The target is the MJ1316 RNA cyclic group end recognition domain-containing protein from the TACK group.

Target sequence: MGKGRVAEIISEMLYKPGERPEDYEIIFISRDERGNTEVVRGDEIRALHDRIIVRGREIPHHRIVEIRRRGIVLWKK

Starting antibody Fv, numbered sequentially along each chain: VH: EVQLVESGGGLVQPGGSLRLSCAASGFTFRRNEMHWVRQAPGKGLEWVASIFPDGGLTYYADSVKGRFTISADTSKNTAYLQMNSLRAEDTAVYYCARKPWTGKNGFDYWGQGTLVTVSS VL: DIQMTQSPSSLSASVGDRVTITCRASQSVLIMFAWYQQKPGKAPKLLIYSASSLYSGVPSRFSGSRSGTDFTLTISSLQPEDFATYYCQQLFSMPLTFGQGTKVEIK

Structure prediction before any mutation:
Amino acid sequence: MGKGRVAEIISEMLYKPGERPEDYEIIFISRDERGNTEVVRGDEIRALHDRIIVRGREIPHHRIVEIRRRGIVLWKK
Amino acid sequence: EVQLVESGGGLVQPGGSLRLSCAASGFTFRRNEMHWVRQAPGKGLEWVASIFPDGGLTYYADSVKGRFTISADTSKNTAYLQMNSLRAEDTAVYYCARKPWTGKNGFDYWGQGTLVTVSS
Amino acid sequence: DIQMTQSPSSLSASVGDRVTITCRASQSVLIMFAWYQQKPGKAPKLLIYSASSLYSGVPSRFSGSRSGTDFTLTISSLQPEDFATYYCQQLFSMPLTFGQGTKVEIK
Repeated sequence: MGKGRVAEIISEMLYKPGERPEDYEIIFISRDERGNTEVVRGDEIRALHDRIIVRGREIPHHRIVEIRRRGIVLWKK
Repeated sequence: EVQLVESGGGLVQPGGSLRLSCAASGFTFRRNEMHWVRQAPGKGLEWVASIFPDGGLTYYADSVKGRFTISADTSKNTAYLQMNSLRAEDTAVYYCARKPWTGKNGFDYWGQGTLVTVSS
Repeated sequence: DIQMTQSPSSLSASVGDRVTITCRASQSVLIMFAWYQQKPGKAPKLLIYSASSLYSGVPSRFSGSRSGTDFTLTISSLQPEDFATYYCQQLFSMPLTFGQGTKVEIK
């Protein structure tokens, strides 16, 4: 999978000078596909190159539907 | 204080099995990653396996996949490495190490290591 | 797999010297990167986490920096207790991988 806007935002959240991961919220669809979404703060994820790990679960980037920074939507599917 | 203590190493013949234990104290497993890292005599560090005890997600190096199993028992605050079908190239000191769930990208606590020798 | 290439493999230095060890990742690892020190017969010890953050209790003469996929460990004034082997590690992609190590020896 090539670069995506989600991967770029997660990358910036983690290492761009002046960014604080705790200011971010990541909204994703849970594995069961019942339309449920979950929210996690940026400082509560373990980022891998092609997914995030949230509370011991792998969440591929395509399951992420929205990213907010300080309450403002940065990206939405 | 955080401590990790490995045990279960020893001498074993090729094809044999050993189970390593990593007893943890001073922190709760569920907010941490647990890792096994090995070091062959005179060689560098090689990552072997990881577990996220909260949720049970596991990862393995290709060199051990299918032969080794990492697990954790949160009630005993202990991680394990079951090693089957051992080969001479598995001879190493085996360390367990901790990474905090998030925030710090590094293994901040390591055990003292336990030696596994696989020899005829 | 992400390869971590450390340079040099070994070096000789005198007490008081400025020592620089480099590590190159074969692809981006962001700041999921650490430096460790290991002395013979002992477990590795964390020096630098998240590429540039000094771990608690580590002397301030140690520092880490990142430029793209190039990472540097610097010891500003080498002390007798710093003679050891140093390893870099990426923590971004499974399998997690270490550099091959840099042995720092007394000149």

None of these binders was made or tested; all structures and binding effects are predictions.

Q: Up, down or flat: how does heavy-chain N105->D / light-chain L30->I affect predicted binding?

A: Down. Heavy-chain 105, in CDR-H3, had no steady contact and now rests against target Y15. Light-chain I30, in CDR-L1, reaches target A7 and E8 as well as S11. But the binder shifts, pulling heavy-chain L57 off target E58 and heavy-chain W101 off target V54 and R55. The losses may outweigh the gains, and the starting design stays the baseline.

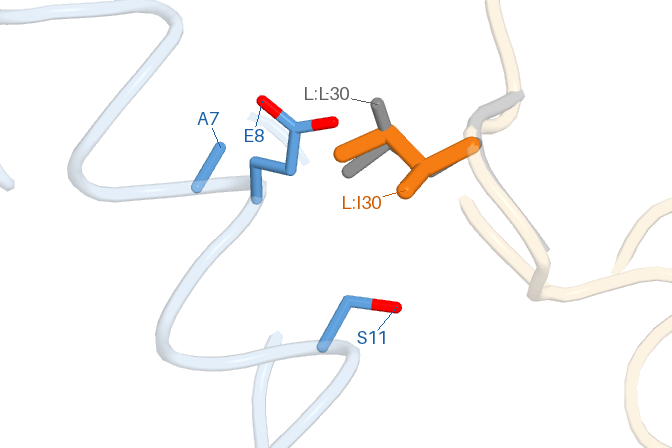
Light-chain L30->I beside target A7, E8 and S11, with old side chains gray, new ones orange and target residues blue. Dashes in these pictures mark polar contacts in a single prediction; the description keeps to bonds found in a majority of the models.

Q: Is heavy-chain L57->M / light-chain I31->D predicted to bind more tightly than the baseline?

A: No, far less tightly, and the mutant finds no reliable binding position. In the baseline, heavy-chain L57 of CDR-H2 lies on target I53, G56 and E58, while light-chain I31 touches target Y15. Aspartate puts a charge where a hydrophobic side chain met an aromatic ring, a plausible cost, though the more flexible methionine may contribute.

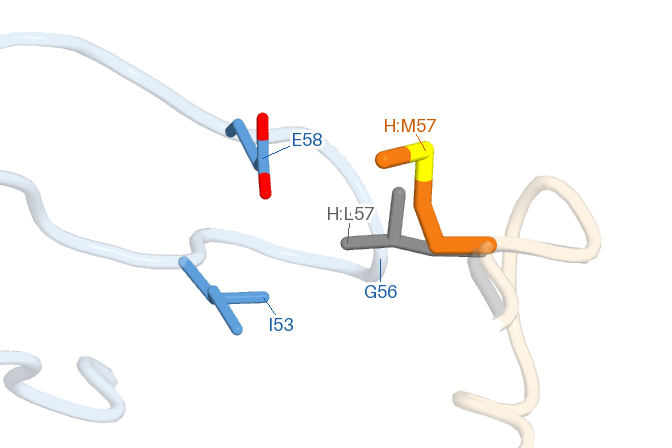
Heavy-chain L57->M, overlaid on the baseline pose near target I53, G56 and E58.

Q: Would you expect heavy-chain E33->Q / L57->G / Y59->E to help the binder engage the target?

A: No, it should hinder engagement badly; the modelled complex is unreliable. Glutamine cannot keep the salt bridge from heavy-chain E33, in CDR-H1, to target R46. Glycine removes a side chain covering target I53. Heavy-chain Y59 also covered that isoleucine and hydrogen-bonded to target E58, which a glutamate would probably repel. Any of these could be responsible.

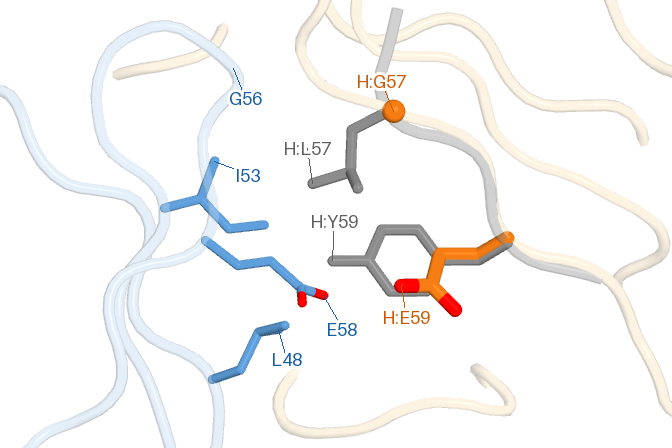
Heavy-chain Y59->E / L57->G, overlaid on the baseline pose near target L48, I53, G56 and E58.

Q: Does heavy-chain K99->L / W101->T bind less well than the baseline in the prediction?

A: Yes, less well. In CDR-H3, leucine keeps the contact with target R46 without lysine's like charge. However, heavy-chain W101 spanned target E44, V54 and R55 and hydrogen-bonded to the E44 backbone, whereas threonine only grazes target I45. Neighboring heavy-chain T102 also loses its bond to the target D43 backbone. Losing the large ring probably costs more than relieving the repulsion saves.

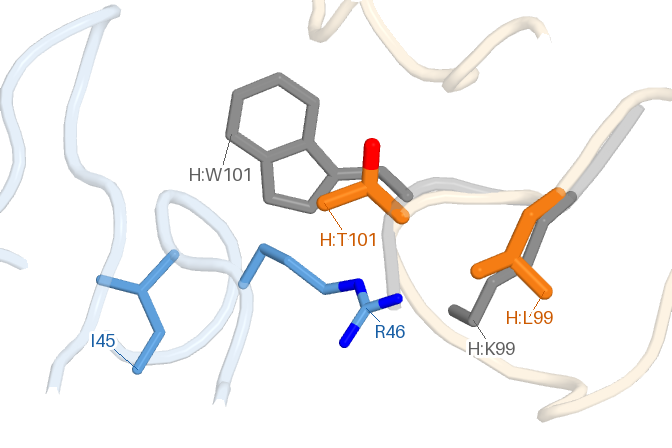
Heavy-chain W101->T / K99->L beside target I45 and R46.

Q: How about heavy-chain F52->A / light-chain L91->F / S93->L: good idea or bad idea for binding?

A: Bad idea; predicted binding drops sharply, and no dependable pose emerges. Alanine strips away the heavy-chain ring that lay against target R46 and I53. In CDR-L3, leucine lacks the hydroxyl of S93, which hydrogen-bonded to target H49. Light-chain L91 bonded to target R46 through its backbone, which a bulkier side chain might displace.

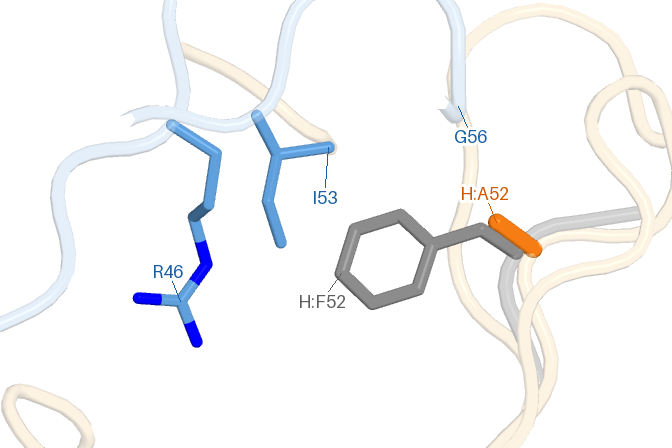
Heavy-chain F52->A, overlaid on the baseline pose near target R46, I53 and G56.

Q: Does light-chain L30->V / L91->W / M94->W move predicted binding up, down or not at all?

A: Down. Light-chain V30 touches target E8 and S11, and light-chain W94 finds a new contact with target L48. Light-chain W91, though, gives up the backbone bond to target R46 and merely brushes target Y15. The binder moves, and heavy-chain W101 leaves target V54 and R55. The added bulk may be unseating useful contacts.

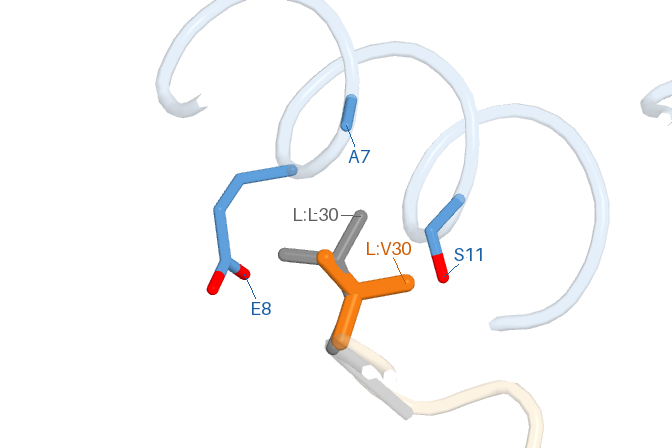
Light-chain L30->V beside target A7, E8 and S11.

Q: Should heavy-chain L57->M / Y59->D / light-chain L91->I bind more tightly than the baseline?

A: No, far less tightly by prediction, with no trustworthy placement. Aspartate removes the ring covering target I53 and offers a negative charge to target E58, much as glutamate did. That repulsion is a reasonable suspect, but methionine at heavy-chain 57 has now appeared twice in sharp declines, and branching at light-chain 91 could disturb the backbone bond to target R46.

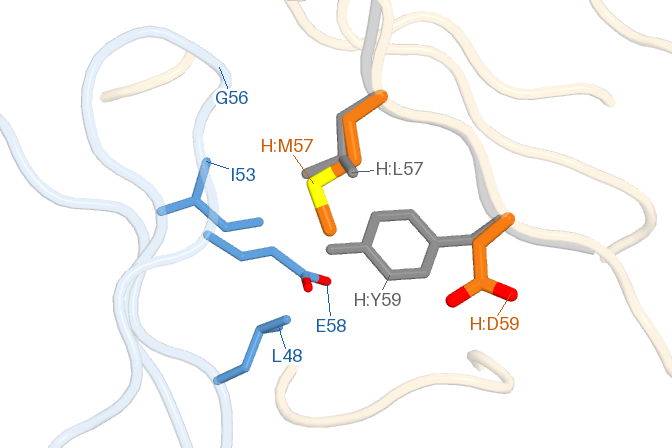
Heavy-chain L57->M / Y59->D, overlaid on the baseline pose near target L48, I53, G56 and E58.

Q: Would you expect heavy-chain E33->D / N105->D to improve engagement?

A: Yes, it should help, and this mutant becomes the baseline. The shorter heavy-chain D33 keeps the salt bridge to target R46, and heavy-chain D105 again settles against target Y15. As the pose shifts, heavy-chain R31 gains a salt bridge and a hydrogen bond to target D43, and heavy-chain K99 stops pressing on target R46. Better charge pairing may explain the gain, which comes even though heavy-chain W101 leaves target V54 and R55. Since N105->D also appeared in a weaker mutant, its company evidently matters.

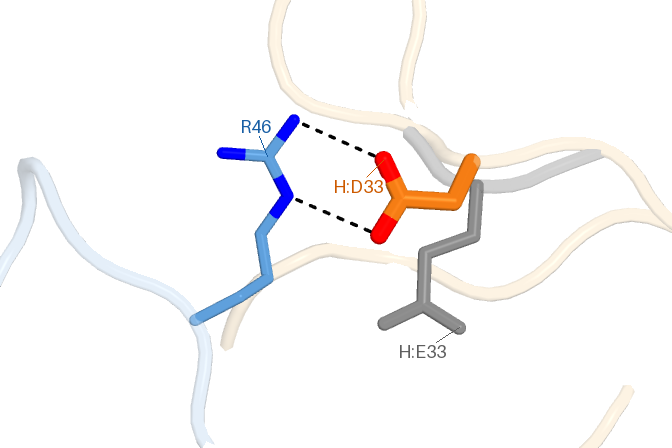
Heavy-chain E33->D beside target R46.

Q: Is heavy-chain R31->K / light-chain I31->L / S50->G predicted to bind less well than the baseline?

A: No, it binds better in the model, and all three changes carry forward. Heavy-chain K31 loses arginine's bond to the target D43 backbone but forms salt bridges with both D43 and E44. Light-chain L31 stays on target Y15 and K16, adds E12, and bonds through its backbone to target S11. Glycine at light-chain 50, in CDR-L2, surrenders a hydrogen bond to the target Y15 backbone, so the gain plausibly comes from the other changes.

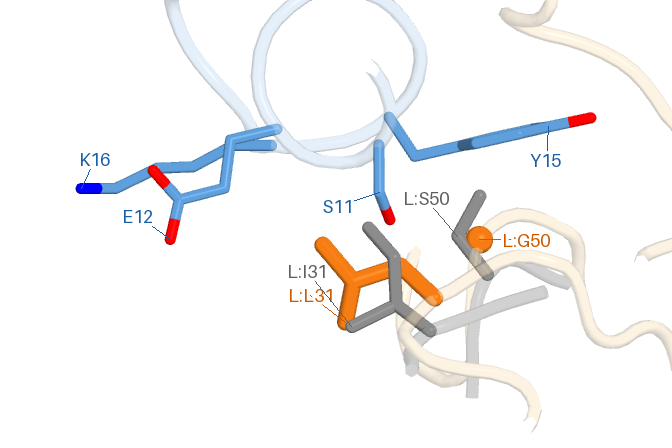
Light-chain I31->L / S50->G beside target S11, E12, Y15 and K16.

Q: Heavy-chain K104->H / light-chain L31->Y / F92->W: good idea or bad idea?

A: Bad idea; predicted binding falls steeply. Heavy-chain H104 trades a bond to the target E19 backbone for one to L14, and touches target Y15 and P21. Light-chain W92 keeps the backbone bond with target H49 and spreads onto A7, A47 and L48. Light-chain Y31, however, retains only target Y15, losing S11, E12 and K16. It may fit that site poorly, though the contacts do not fully explain so large a fall.

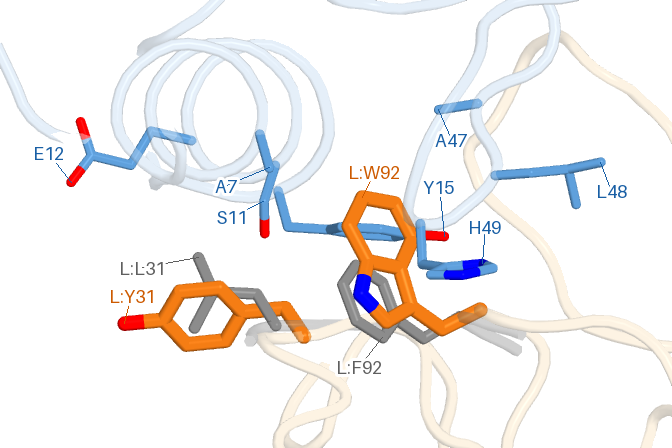
Light-chain L31->Y / F92->W beside target A7, S11, E12, Y15, A47, L48 and H49.

Q: Up, down or flat: what does heavy-chain G55->L / T102->I / light-chain G50->L do to predicted binding?

A: Far down, with no credible pose. These residues were only in glancing contact: heavy-chain G55 with target G56, heavy-chain T102 with target L14 and P21, and light-chain G50 with target Y15. A light touch need not mean spare room. Larger side chains may collide, and replacing glycine can strain a loop.

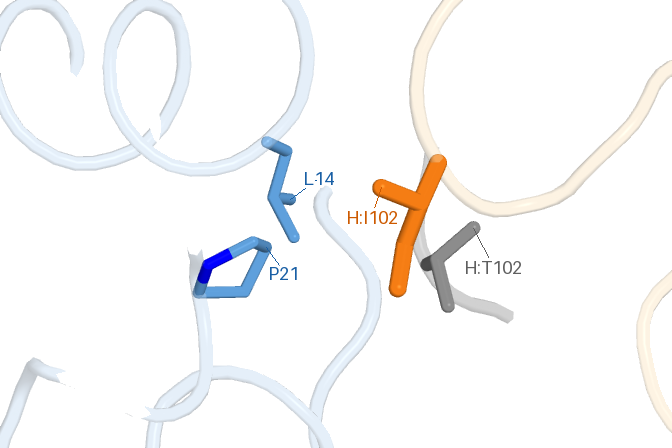
Heavy-chain T102->I beside target L14 and P21.

Q: Does the model have heavy-chain G55->N / Y59->N / light-chain L31->V binding more tightly than the baseline?

A: No, much less tightly, and its position on the target is uncertain. Heavy-chain Y59 lay on target L48 and I53 while bonding to E58, and asparagine is probably too short to do both. It is uncharged, so repulsion cannot be the whole story for mutants at this position. Valine also shortens the light-chain side chain facing target E12, Y15 and K16, and heavy-chain 55 again loses glycine's flexibility.

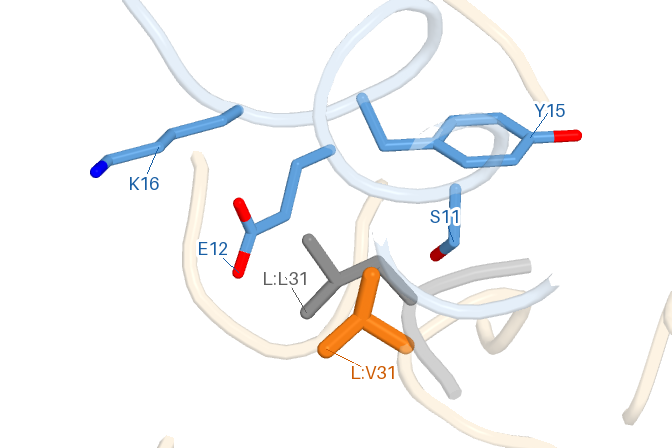
Light-chain L31->V beside target S11, E12, Y15 and K16.

Q: Would you expect heavy-chain L57->R / light-chain G50->E to help engagement?

A: No, it should hinder it greatly; no convincing complex is predicted. Arginine replaces the leucine lying on target I53 and G56, bringing a long, charged side chain to a largely nonpolar contact. Glutamate adds size and charge beside target Y15, perhaps crowding it as leucine may have done.

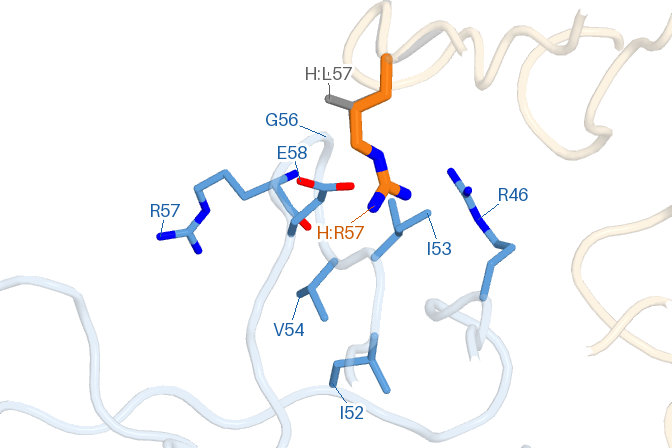
Heavy-chain L57->R, overlaid on the baseline pose near target R46, I53, G56 and E58.

Q: Does light-chain L31->I / G50->S / F92->G bind less well than the baseline, as computed?

A: No, it is predicted to bind better and becomes the new baseline. The first two changes restore starting residues: light-chain I31 contacts target S11, E12, Y15 and K16, and light-chain S50 regains its bond to the Y15 backbone. Light-chain G92 loses the ring contact with target H49 but keeps the backbone hydrogen bond.

Light-chain S28 and L30 now reach target H49, although light-chain S93 loses its hydrogen bond there, and heavy-chain G103 bonds to the target L14 backbone. Removing the ring may let CDR-L1 close in, but the reversions could share the credit.

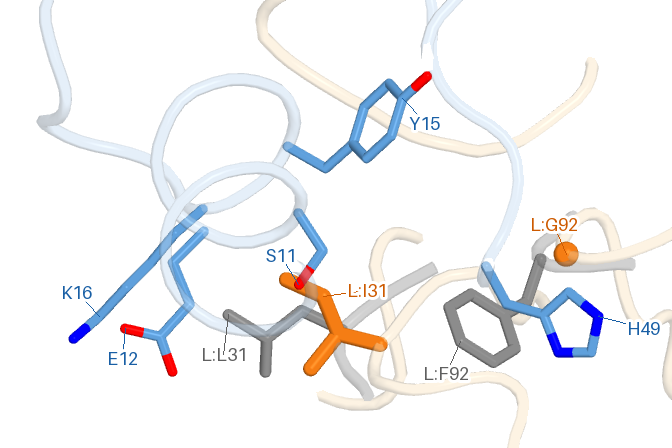
Light-chain L31->I / F92->G beside target S11, E12, Y15, K16 and H49.

Q: And heavy-chain D105->V / light-chain L30->I / G92->M: good or bad for binding?

A: Bad; predicted binding drops a long way. Heavy-chain V105 still touches target Y15, but without a polar group. Light-chain M92 keeps the backbone bond and lies against target H49, while light-chain S28, I30 and M32 all lose that histidine, and I30 also leaves target S11. This fits the idea that a side chain at light-chain 92 competes with CDR-L1 for space, without proving it.

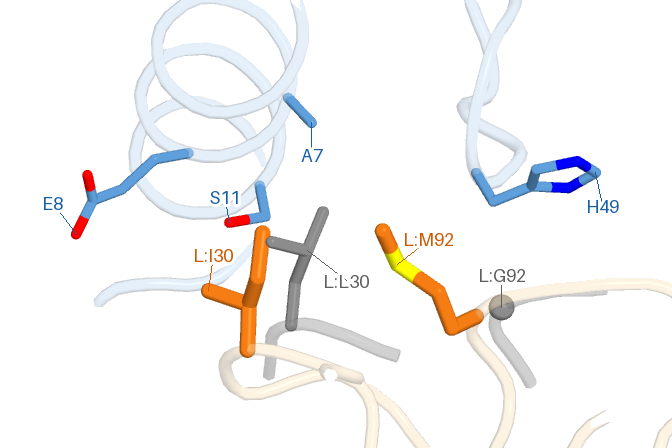
Light-chain L30->I / G92->M beside target A7, E8, S11 and H49.

Q: Up, down or flat: where does heavy-chain W101->K / D105->G send predicted binding?

A: Down, so the baseline stands. Heavy-chain W101 lay against target E44 and R46. Lysine keeps those contacts, adds I45 and bonds to the D43 backbone, but places a positive charge beside R46. Heavy-chain G105 hardly reaches target Y15. Repulsion and lost packing probably outweigh the new hydrogen bonds.

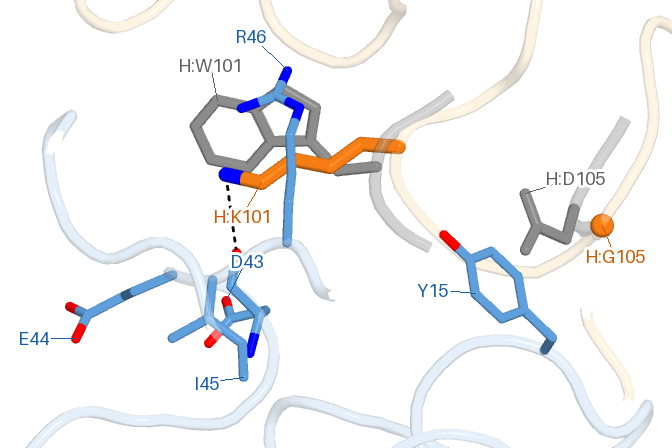
Heavy-chain W101->K / D105->G beside target Y15, D43, E44, I45 and R46.

The best design carries heavy-chain R31->K / E33->D / N105->D and light-chain F92->G. Its interface is modelled with confidence, and it is predicted to bind far better than the starting design.

Its sequence: VH: EVQLVESGGGLVQPGGSLRLSCAASGFTFRKNDMHWVRQAPGKGLEWVASIFPDGGLTYYADSVKGRFTISADTSKNTAYLQMNSLRAEDTAVYYCARKPWTGKDGFDYWGQGTLVTVSS VL: DIQMTQSPSSLSASVGDRVTITCRASQSVLIMFAWYQQKPGKAPKLLIYSASSLYSGVPSRFSGSRSGTDFTLTISSLQPEDFATYYCQQLGSMPLTFGQGTKVEIK

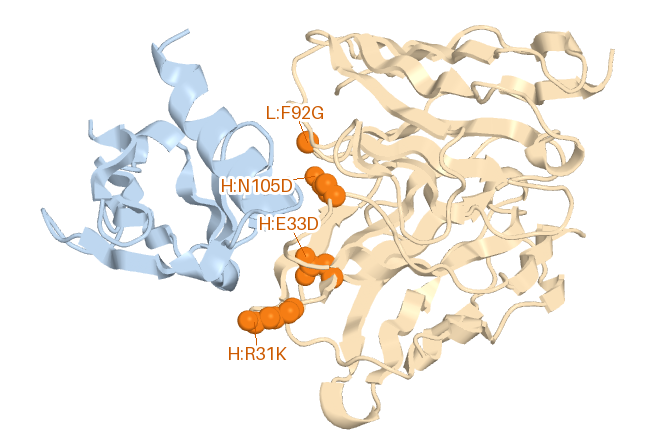
The whole final complex, with the target pale blue, the binder pale orange and side chains that differ from the start as orange spheres.

What does this target want? Every mutant combined changes, so single-position preferences are inferences. The predictions favor complementary charges: heavy-chain D33 and D54 for target R46, and heavy-chain K31 for target D43. They favor aromatic and hydrophobic cover around these pairs, with heavy-chain W101 on target E44 and R46, heavy-chain F52 and L57 on target I53, and heavy-chain Y59 donating a hydrogen bond to target E58.

Along the target's helix from A7 to Y15, they favor medium-sized hydrophobic residues, namely light-chain L30, I31 and M32, with a small light-chain S50 and heavy-chain D105 beside Y15. Target H49 is served by backbone hydrogen bonds from light-chain S28 and G92, where glycine appears to leave useful room.

The predictions disfavor added positive charge near target R46, acids at heavy-chain 59, and loss of the rings at heavy-chain 52, 59 and 101. They also argue against replacing heavy-chain G55 or L57 or light-chain L30, putting a charge or a ring at light-chain 31, and adding bulk at light-chain 50 or 91.